Designing a minibinder against a Pseudomonas LysR family transcriptional regulator

Target sequence: MAPRTLPPLSKLKVFEAAARLQSFKLAAAELNLTQSAISHQIASLERYLGIALFYRLPGRVELSEKGSLYFPVIKDALERIALTTDLICERQS

Starting binder: SLDRYPDALYYYNQYYYYELMGLIDDMTEEEREAMAAFLAANGISEEELFDWDDPEETEEMFARKAEIYRELAELLRRLRAEAAA

Computed backbone of the complex, before any changes:
């Protein structure tokens, strides 16, 4: 079972981008980070969880089976947070 | 529905990659300088070392990166052991 505590939100955001774009390079460009920073953040998240989320292959990355299960849940969660944040901020009028 | 395919090269690369990533979280300035010097001596930049999206990457370069991960991890562990002594 996944731990009850949440992984750091910033690392989840990096994971979502890398998984959606299927590229650490494209995720780096989107988030204005270096590829080494993306690699570090993903590896750190994987250590925190105790599982691999990506397979690293010559010239590409692929989601692992557990990464494929985790991705849609994290994507939906981050989208809900973003939407709710926008709505709350726009209610200031 | 494929499980992870353990190819010795891919496992070797991934194992030492994770070893190195666990060490660079908390590098001292001395360790950062040593890593930079090591990479320069090996003709590879940090960006190249952690570039997973290079369509021109060969299995030979992938294997070379694995050796660099291993050597850097050994270097950083040695430096930390010496600083702690």
């Amino acid at each position: 079972m996944a731990p009850r505590t949440l992984p750091p939100l910033s690392k989840l955001k990096v994971f979502e981008a890398a998984a959606r774009l299927q590229s650490f390079k494209l995720a780096a460009a989107e988030l204005n980070l270096t590829q080494s920073a993306i690699s570090h953040q993903i590896a750190s998240l994987e250590r925190y969880l105790g599982i691999a989320l990506f397979y690293r292959l010559p010239g590409r990355v692929e989601l692992s089976e557990k990464g494929s299960l985790y991705f849609p849940v994290i994507k939906d969660a981050l989208e809900r947070i973003a939407l709710t944040t926008d709505l709350i901020c726009e209610r200031q009028s | 529905s494929l499980d992870r395919y353990p190819d010795a090269l891919y496992y070797y690369n991934q194992y030492y990659y994770y070893e190195l990533m666990g060490l660079i979280d908390d590098m001292t300035e001395e360790e950062r300088e040593a890593m930079a010097a090591f990479l320069a001596a090996n003709g590879i930049s940090e960006e190249e070392l952690f570039d997973w999206d290079d369509p021109e990457e060969t299995e030979e370069m992938f294997a070379r990166k694995a050796e660099i991960y291993r050597e850097l991890a050994e270097l950083l562990r040695r430096l930390r052991a010496e600083a702690a002594a």

Every structure and every effect on binding described here is predicted by computation, not measured.

1. What happens when the starting binder, our first reference, takes p.Arg4Gln in a loop and p.Gly22Pro in helix 1? The pair is computed to be neutral, and the reference stays. Neither Arg4 nor Gln4 holds steadily to the target. Pro22 rests against target Arg47, which glycine only grazed, but binder Phe50 loses a backbone hydrogen bond to target Ser39. Gains and losses may simply cancel.

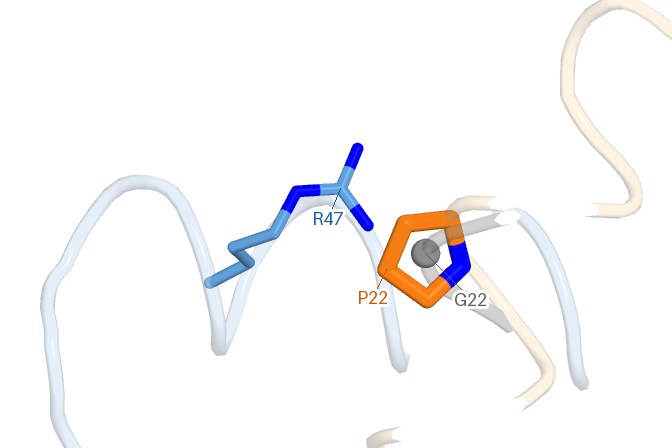
The p.Gly22Pro change beside target Arg47, with the old side chain gray, the new one orange and target residues blue. Throughout, dashed lines are the polar contacts of just the one model drawn; the text counts only contacts that most of the models share.

2. How does the binder fare with p.Phe50Leu in helix 3 and p.Asp54Val in the following loop? The result is computed to be unfavorable, and both changes are dropped. In the reference, Phe50 lies against target Ser36, while Asp54 merely brushes target Gly59. The variant cannot be placed reliably on the target, so its contacts are unknown. Losing the broad aromatic ring is one possible cause.

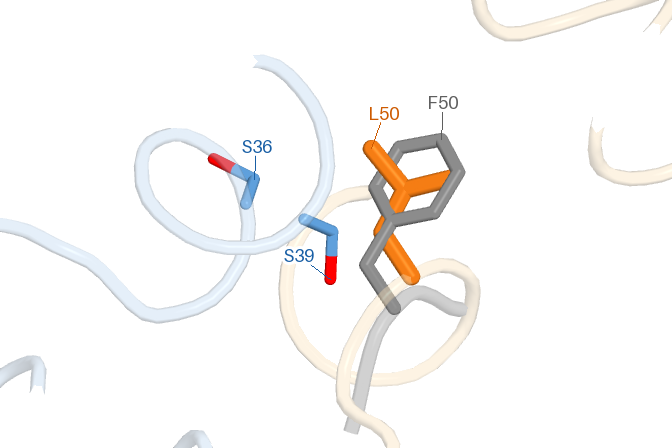
The p.Phe50Leu change near target Ser36 and Ser39, with the variant laid onto the earlier design's pose.

3. What about p.Asp51Gly in that loop, with p.Phe62Asp in helix 4? This combination is computed to be unfavorable and is set aside. Asp51 formed a salt bridge with target Lys25, and Phe62 covered target Arg56, Leu57 and Pro58. No dependable bound structure emerges. Glycine cannot pair with a charge, and aspartate is a poor partner for a largely nonpolar patch, so either change could be responsible.

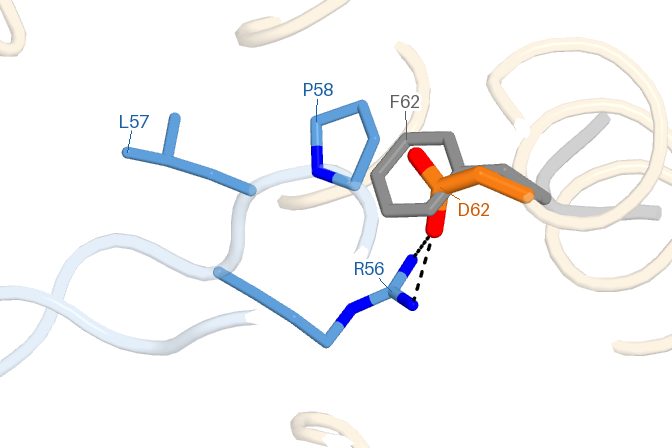
The p.Phe62Asp change with target Arg56, Leu57 and Pro58.

4. Suppose helix 1 receives p.Met21Phe and p.Gly22Ala: what follows? The computed effect is neutral, leaving the reference as it is. Met21 touched target Ala43, and the larger Phe21 also reaches target His40 and Ser44. Ala22, like glycine, scarcely meets target Arg47. Meanwhile binder Asp25 loses its salt bridge to that arginine, which may offset the added packing.

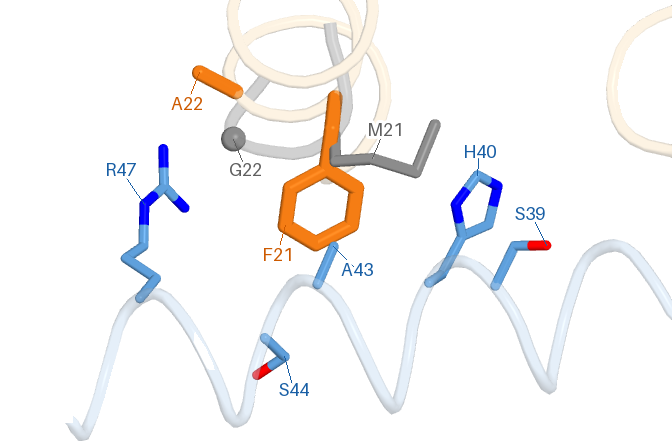
The p.Met21Phe and p.Gly22Ala changes with target Ser39, His40, Ala43, Ser44 and Arg47.

5. And if p.Gly22Ala is paired with p.Met21Thr instead? Together they are computed to be favorable, and this design becomes the reference. Thr21 keeps methionine's contact with target Ala43 and adds a hydrogen bond to target Arg47, against which Ala22 now settles. Because the previous trial also carried Ala22, threonine is what separates the two results. A compact polar side chain seems to suit this spot better than a large ring.

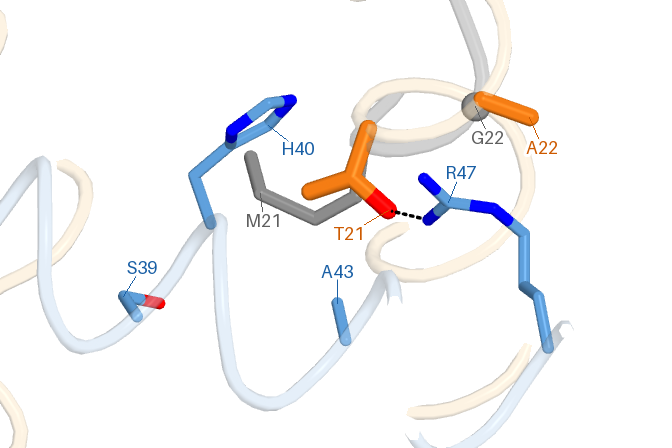
The p.Met21Thr and p.Gly22Ala changes with target Ser39, His40, Ala43 and Arg47.

6. What comes of p.Tyr18Gln in helix 1 with p.Asp53Ile in the loop after helix 3? The outcome is computed to be strongly unfavorable, so neither is kept. Tyr18 lay against target Ala43 and Glu46 and hydrogen-bonded to the latter. Asp53 bonded to target Ser23 and the backbone of target Phe24 and Lys25. The variant's placement is uncertain, but isoleucine's side chain cannot make those bonds, and glutamine lacks tyrosine's flat packing surface.

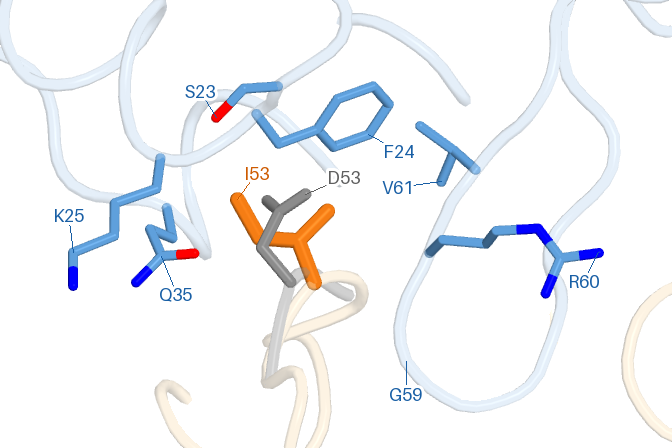
The p.Asp53Ile change with target Ser23, Phe24, Lys25 and nearby residues.

7. Where do p.Asp25Ser in helix 1 and p.Asp53His in the loop lead? They are computed to be highly unfavorable, and the reference stands. Asp25 made a hydrogen bond to target His40 and a salt bridge to target Arg47, while Asp53 held the target stretch from Ser23 to Lys25. Again there is no trustworthy model of the complex. Both changes remove a negative charge beside a basic target residue, which plausibly explains the setback.

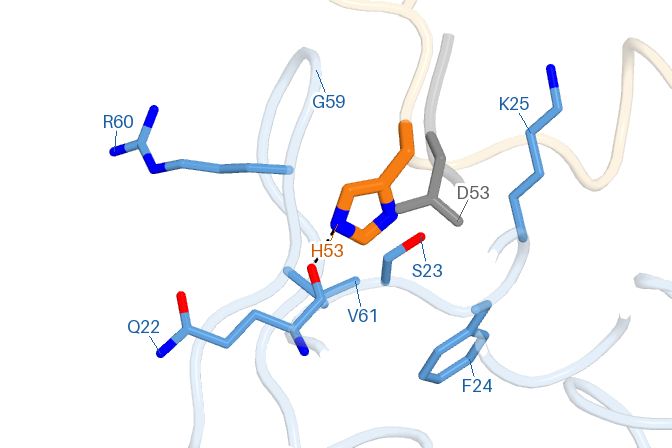
The p.Asp53His change with target Ser23, Phe24, Lys25 and surrounding residues.

8. What is the effect of p.Thr21Asp in helix 1 and p.Trp52Asp in the loop? It is computed to be unfavorable, and the pair is discarded. Asp21 trades threonine's hydrogen bond to target Arg47 for a salt bridge and also bonds to target His40. Asp52 keeps tryptophan's contacts with target Phe24, Ser39, Arg56 and Val61, adding a salt bridge to Arg56. Elsewhere, binder Glu46 loses its bond to target Ser36. The new charge pairs do not explain the result; perhaps stripping water from a carboxylate beside Phe24 and Val61 costs more than they return.

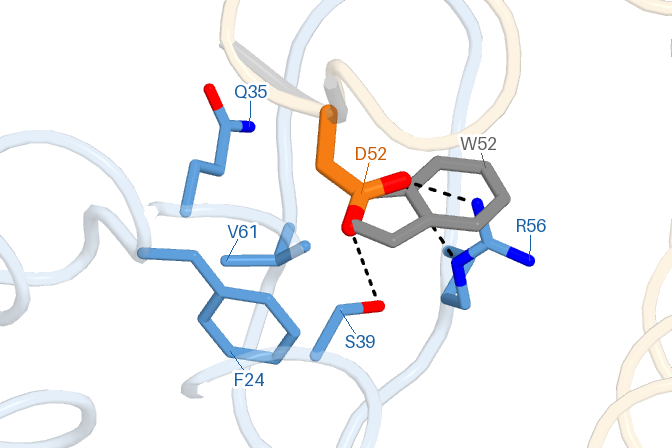
The p.Trp52Asp change with target Phe24, Gln35, Ser39, Arg56 and Val61.

9. How do p.Thr21Ser in helix 1 and p.Glu57Phe in the loop before helix 4 turn out? The two are computed to be unfavorable and go no further. Ser21 bonds to target His40 and Arg47 but gives up threonine's packing on target Ala43. Phe57 only skims target Pro58 and Gly59, as glutamate did, and binder Trp52 loses its bond to target Ser39. Threonine's methyl group may matter, though the second change clouds that reading.

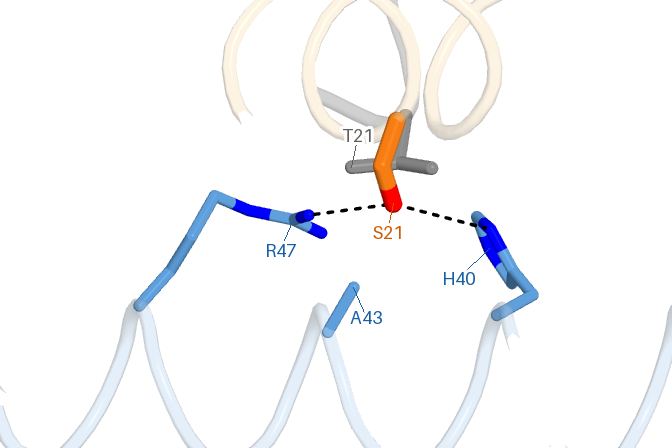
The p.Thr21Ser change with target His40, Ala43 and Arg47.

10. What if two aspartates are lengthened, by p.Asp25Glu in helix 1 and p.Asp53Glu in the loop? This is computed to be favorable, giving a new reference. Glu25 retains the salt bridge to target Arg47 and moves its hydrogen bond from target His40 to Ser44. Glu53 preserves the bonds to target Ser23 and the neighboring backbone, and adds packing on target Phe24 and a bond from its own backbone to target Lys25. Keeping the charges while extending their reach probably helps, although neither change can be credited alone.

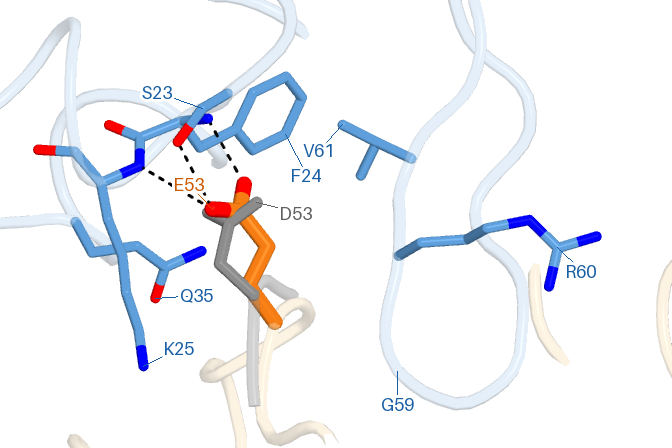
The p.Asp53Glu change with target Ser23, Phe24, Lys25 and their neighbors.

11. What do p.Tyr17Phe in helix 1 and p.Glu53Pro in the loop bring? Their effect is computed to be severely unfavorable, and the reference is retained. Tyr17 hydrogen-bonded to target Ser39 and His40, and Glu53 gripped target Ser23 through Lys25. The variant finds no convincing position on the target. Phenylalanine lacks the hydroxyl, while proline removes both the carboxylate and the backbone NH and constrains the loop.

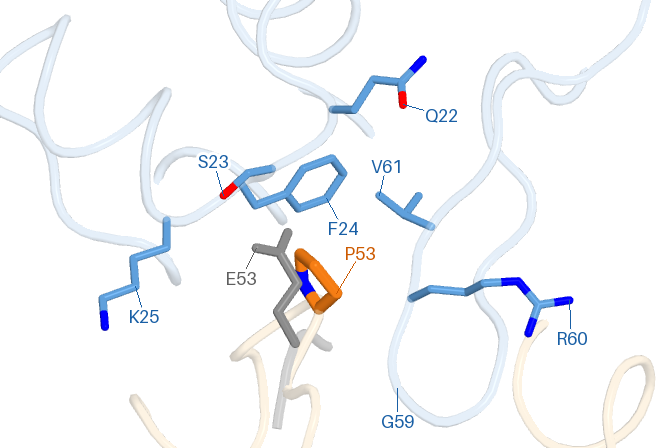
The p.Glu53Pro change with target Ser23, Phe24, Lys25 and adjacent residues.

12. What happens when p.Tyr17Phe comes with p.Ile24Glu, also in helix 1? The pairing is computed to be favorable and takes over as the reference. Phe17 gives up the bonds to target Ser39 and His40 but still leans on target Ala43 and Arg56. Glu24 packs against and hydrogen-bonds to His40, where isoleucine had no lasting contact. Binder Tyr18 also gains a bond to target Arg56. Proline now looks the likelier cause of the previous result, though Glu24 may be compensating for the missing hydroxyl.

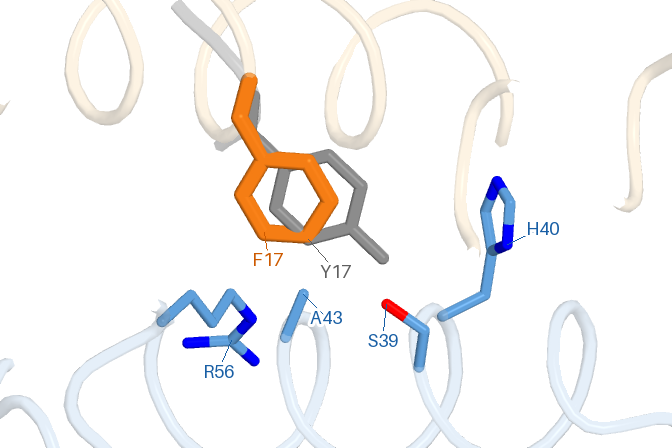
The p.Tyr17Phe change with target Ser39, His40, Ala43 and Arg56.

13. How does helix 1 respond to p.Tyr18Phe and p.Glu25Lys? The variant is computed to be very unfavorable, and it is not carried forward. Phe18 still sits on target Ala43 and Glu46 but loses tyrosine's hydrogen bonds to target Glu46 and Arg56. Lys25 puts a positive charge near target Arg47, where glutamate had a salt bridge. Repulsion and lost bonds probably both contribute.

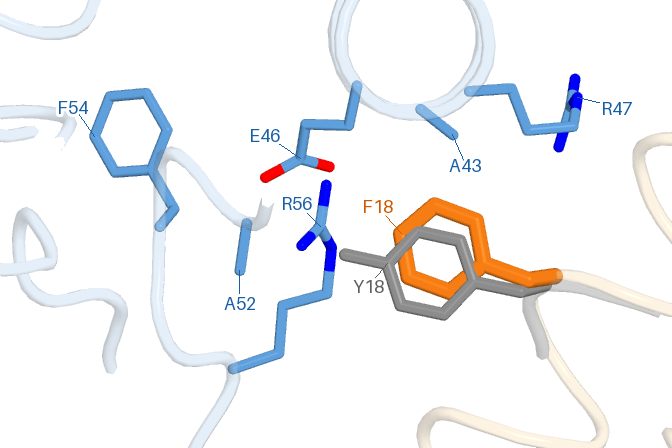
The p.Tyr18Phe change with target Ala43, Glu46, Arg47, Arg56 and nearby residues.

14. What should we expect from p.Glu24Asn in helix 1 and p.Phe50Val in helix 3? These are computed to be markedly unfavorable, so the reference holds. Asn24 hardly reaches target His40, to which glutamate was bonded. Val50 keeps phenylalanine's contact with target Ser36 but not with His40. The histidine thus loses partners from both helices, and binder Thr21 also lets go of target Arg47, which together may account for the large drop.

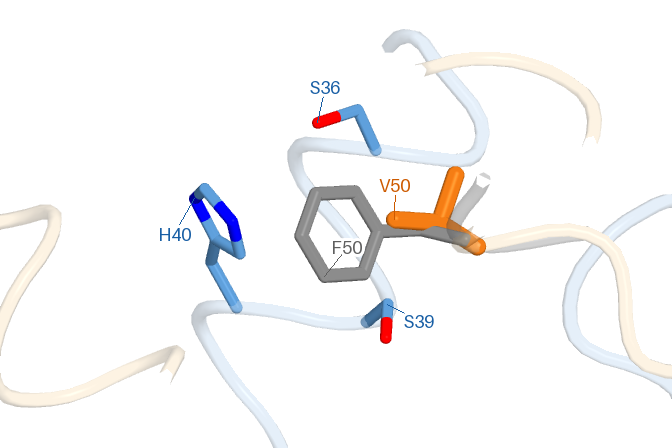
The p.Phe50Val change with target Ser36, Ser39 and His40.

15. And p.Asp26Glu in helix 1, with p.Trp52Phe in the loop? Here the effect is computed to be neutral, and the reference does not change. Neither acid at position 26 engages the target steadily. Phe52 loses tryptophan's contacts with target Phe24, Val61 and Ser39, yet keeps the packing on target Arg56 and the backbone bonds to target Gly59 and Arg60. An aromatic ring with that backbone pairing may be enough.

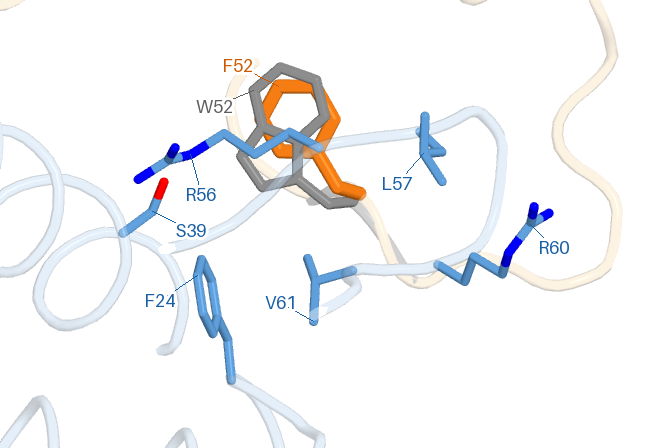
The p.Trp52Phe change with target Phe24, Ser39, Arg56, Leu57, Arg60 and Val61.

16. What results from p.Gln14Glu and p.Glu24Asp, both in helix 1? The combination is computed to be unfavorable and is left behind. Gln14 rested on target Arg56, whereas Glu14 makes no stable contact despite its complementary charge. Asp24 engages target His40 much as glutamate did, while binder Trp52 loses its backbone bond to target Gly59. The lost contacts offer an explanation, but the shorter acid cannot be ruled out.

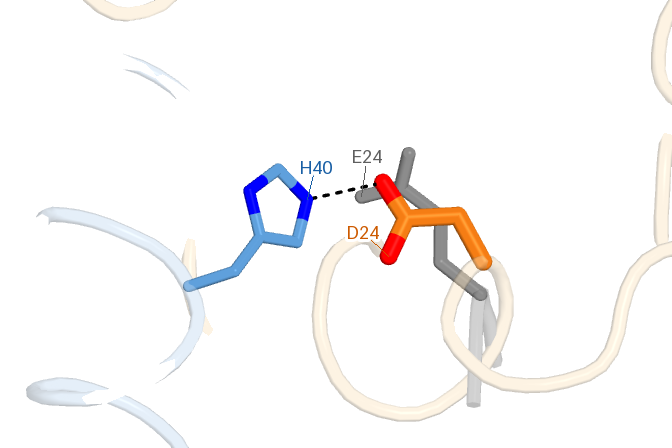
The p.Glu24Asp change beside target His40.

The best design is the reference from trial 12, and its predicted binding is far better than the starting binder's. It carries p.Tyr17Phe, p.Met21Thr, p.Gly22Ala, p.Ile24Glu, p.Asp25Glu and p.Asp53Glu.

Final binder: SLDRYPDALYYYNQYYFYELTALEEDMTEEEREAMAAFLAANGISEEELFDWEDPEETEEMFARKAEIYRELAELLRRLRAEAAA

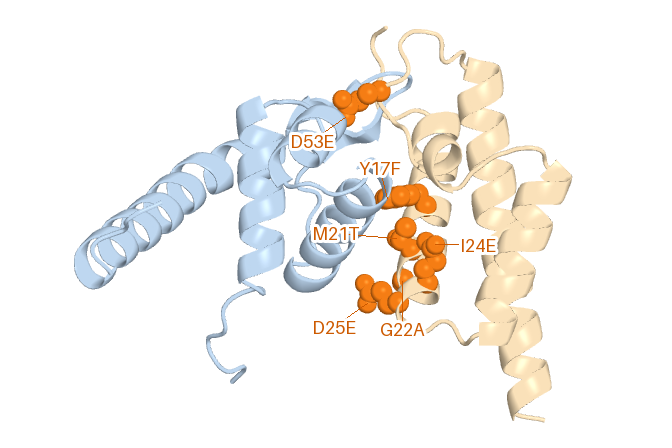
The whole final complex, with the target pale blue, the binder pale orange and side chains that differ from the start as orange spheres.

What, then, does this target want? Along binder helix 1, the predictions favor aromatic residues at 17 and 18 against target Ala43 and Arg56, with the Tyr18 hydroxyl bonding to target Glu46. They favor threonine at 21 and glutamate at 25 facing target Arg47, and glutamate at 24 facing target His40. Further along the binder, they favor Phe50 over target Ser36 and His40, Asp51 opposite target Lys25, tryptophan or phenylalanine at 52, and Phe62 on target Leu57 and Pro58. Position 53 appears to need an acid that can bond to target Ser23 and the adjoining backbone.

Since the changes came in pairs, most of these preferences are inferences. With that caution, the predictions argue against removing the acid at binder position 53, placing a positive charge near target Arg47, shrinking Phe50, or replacing the rings at 52 and 62 with aspartate.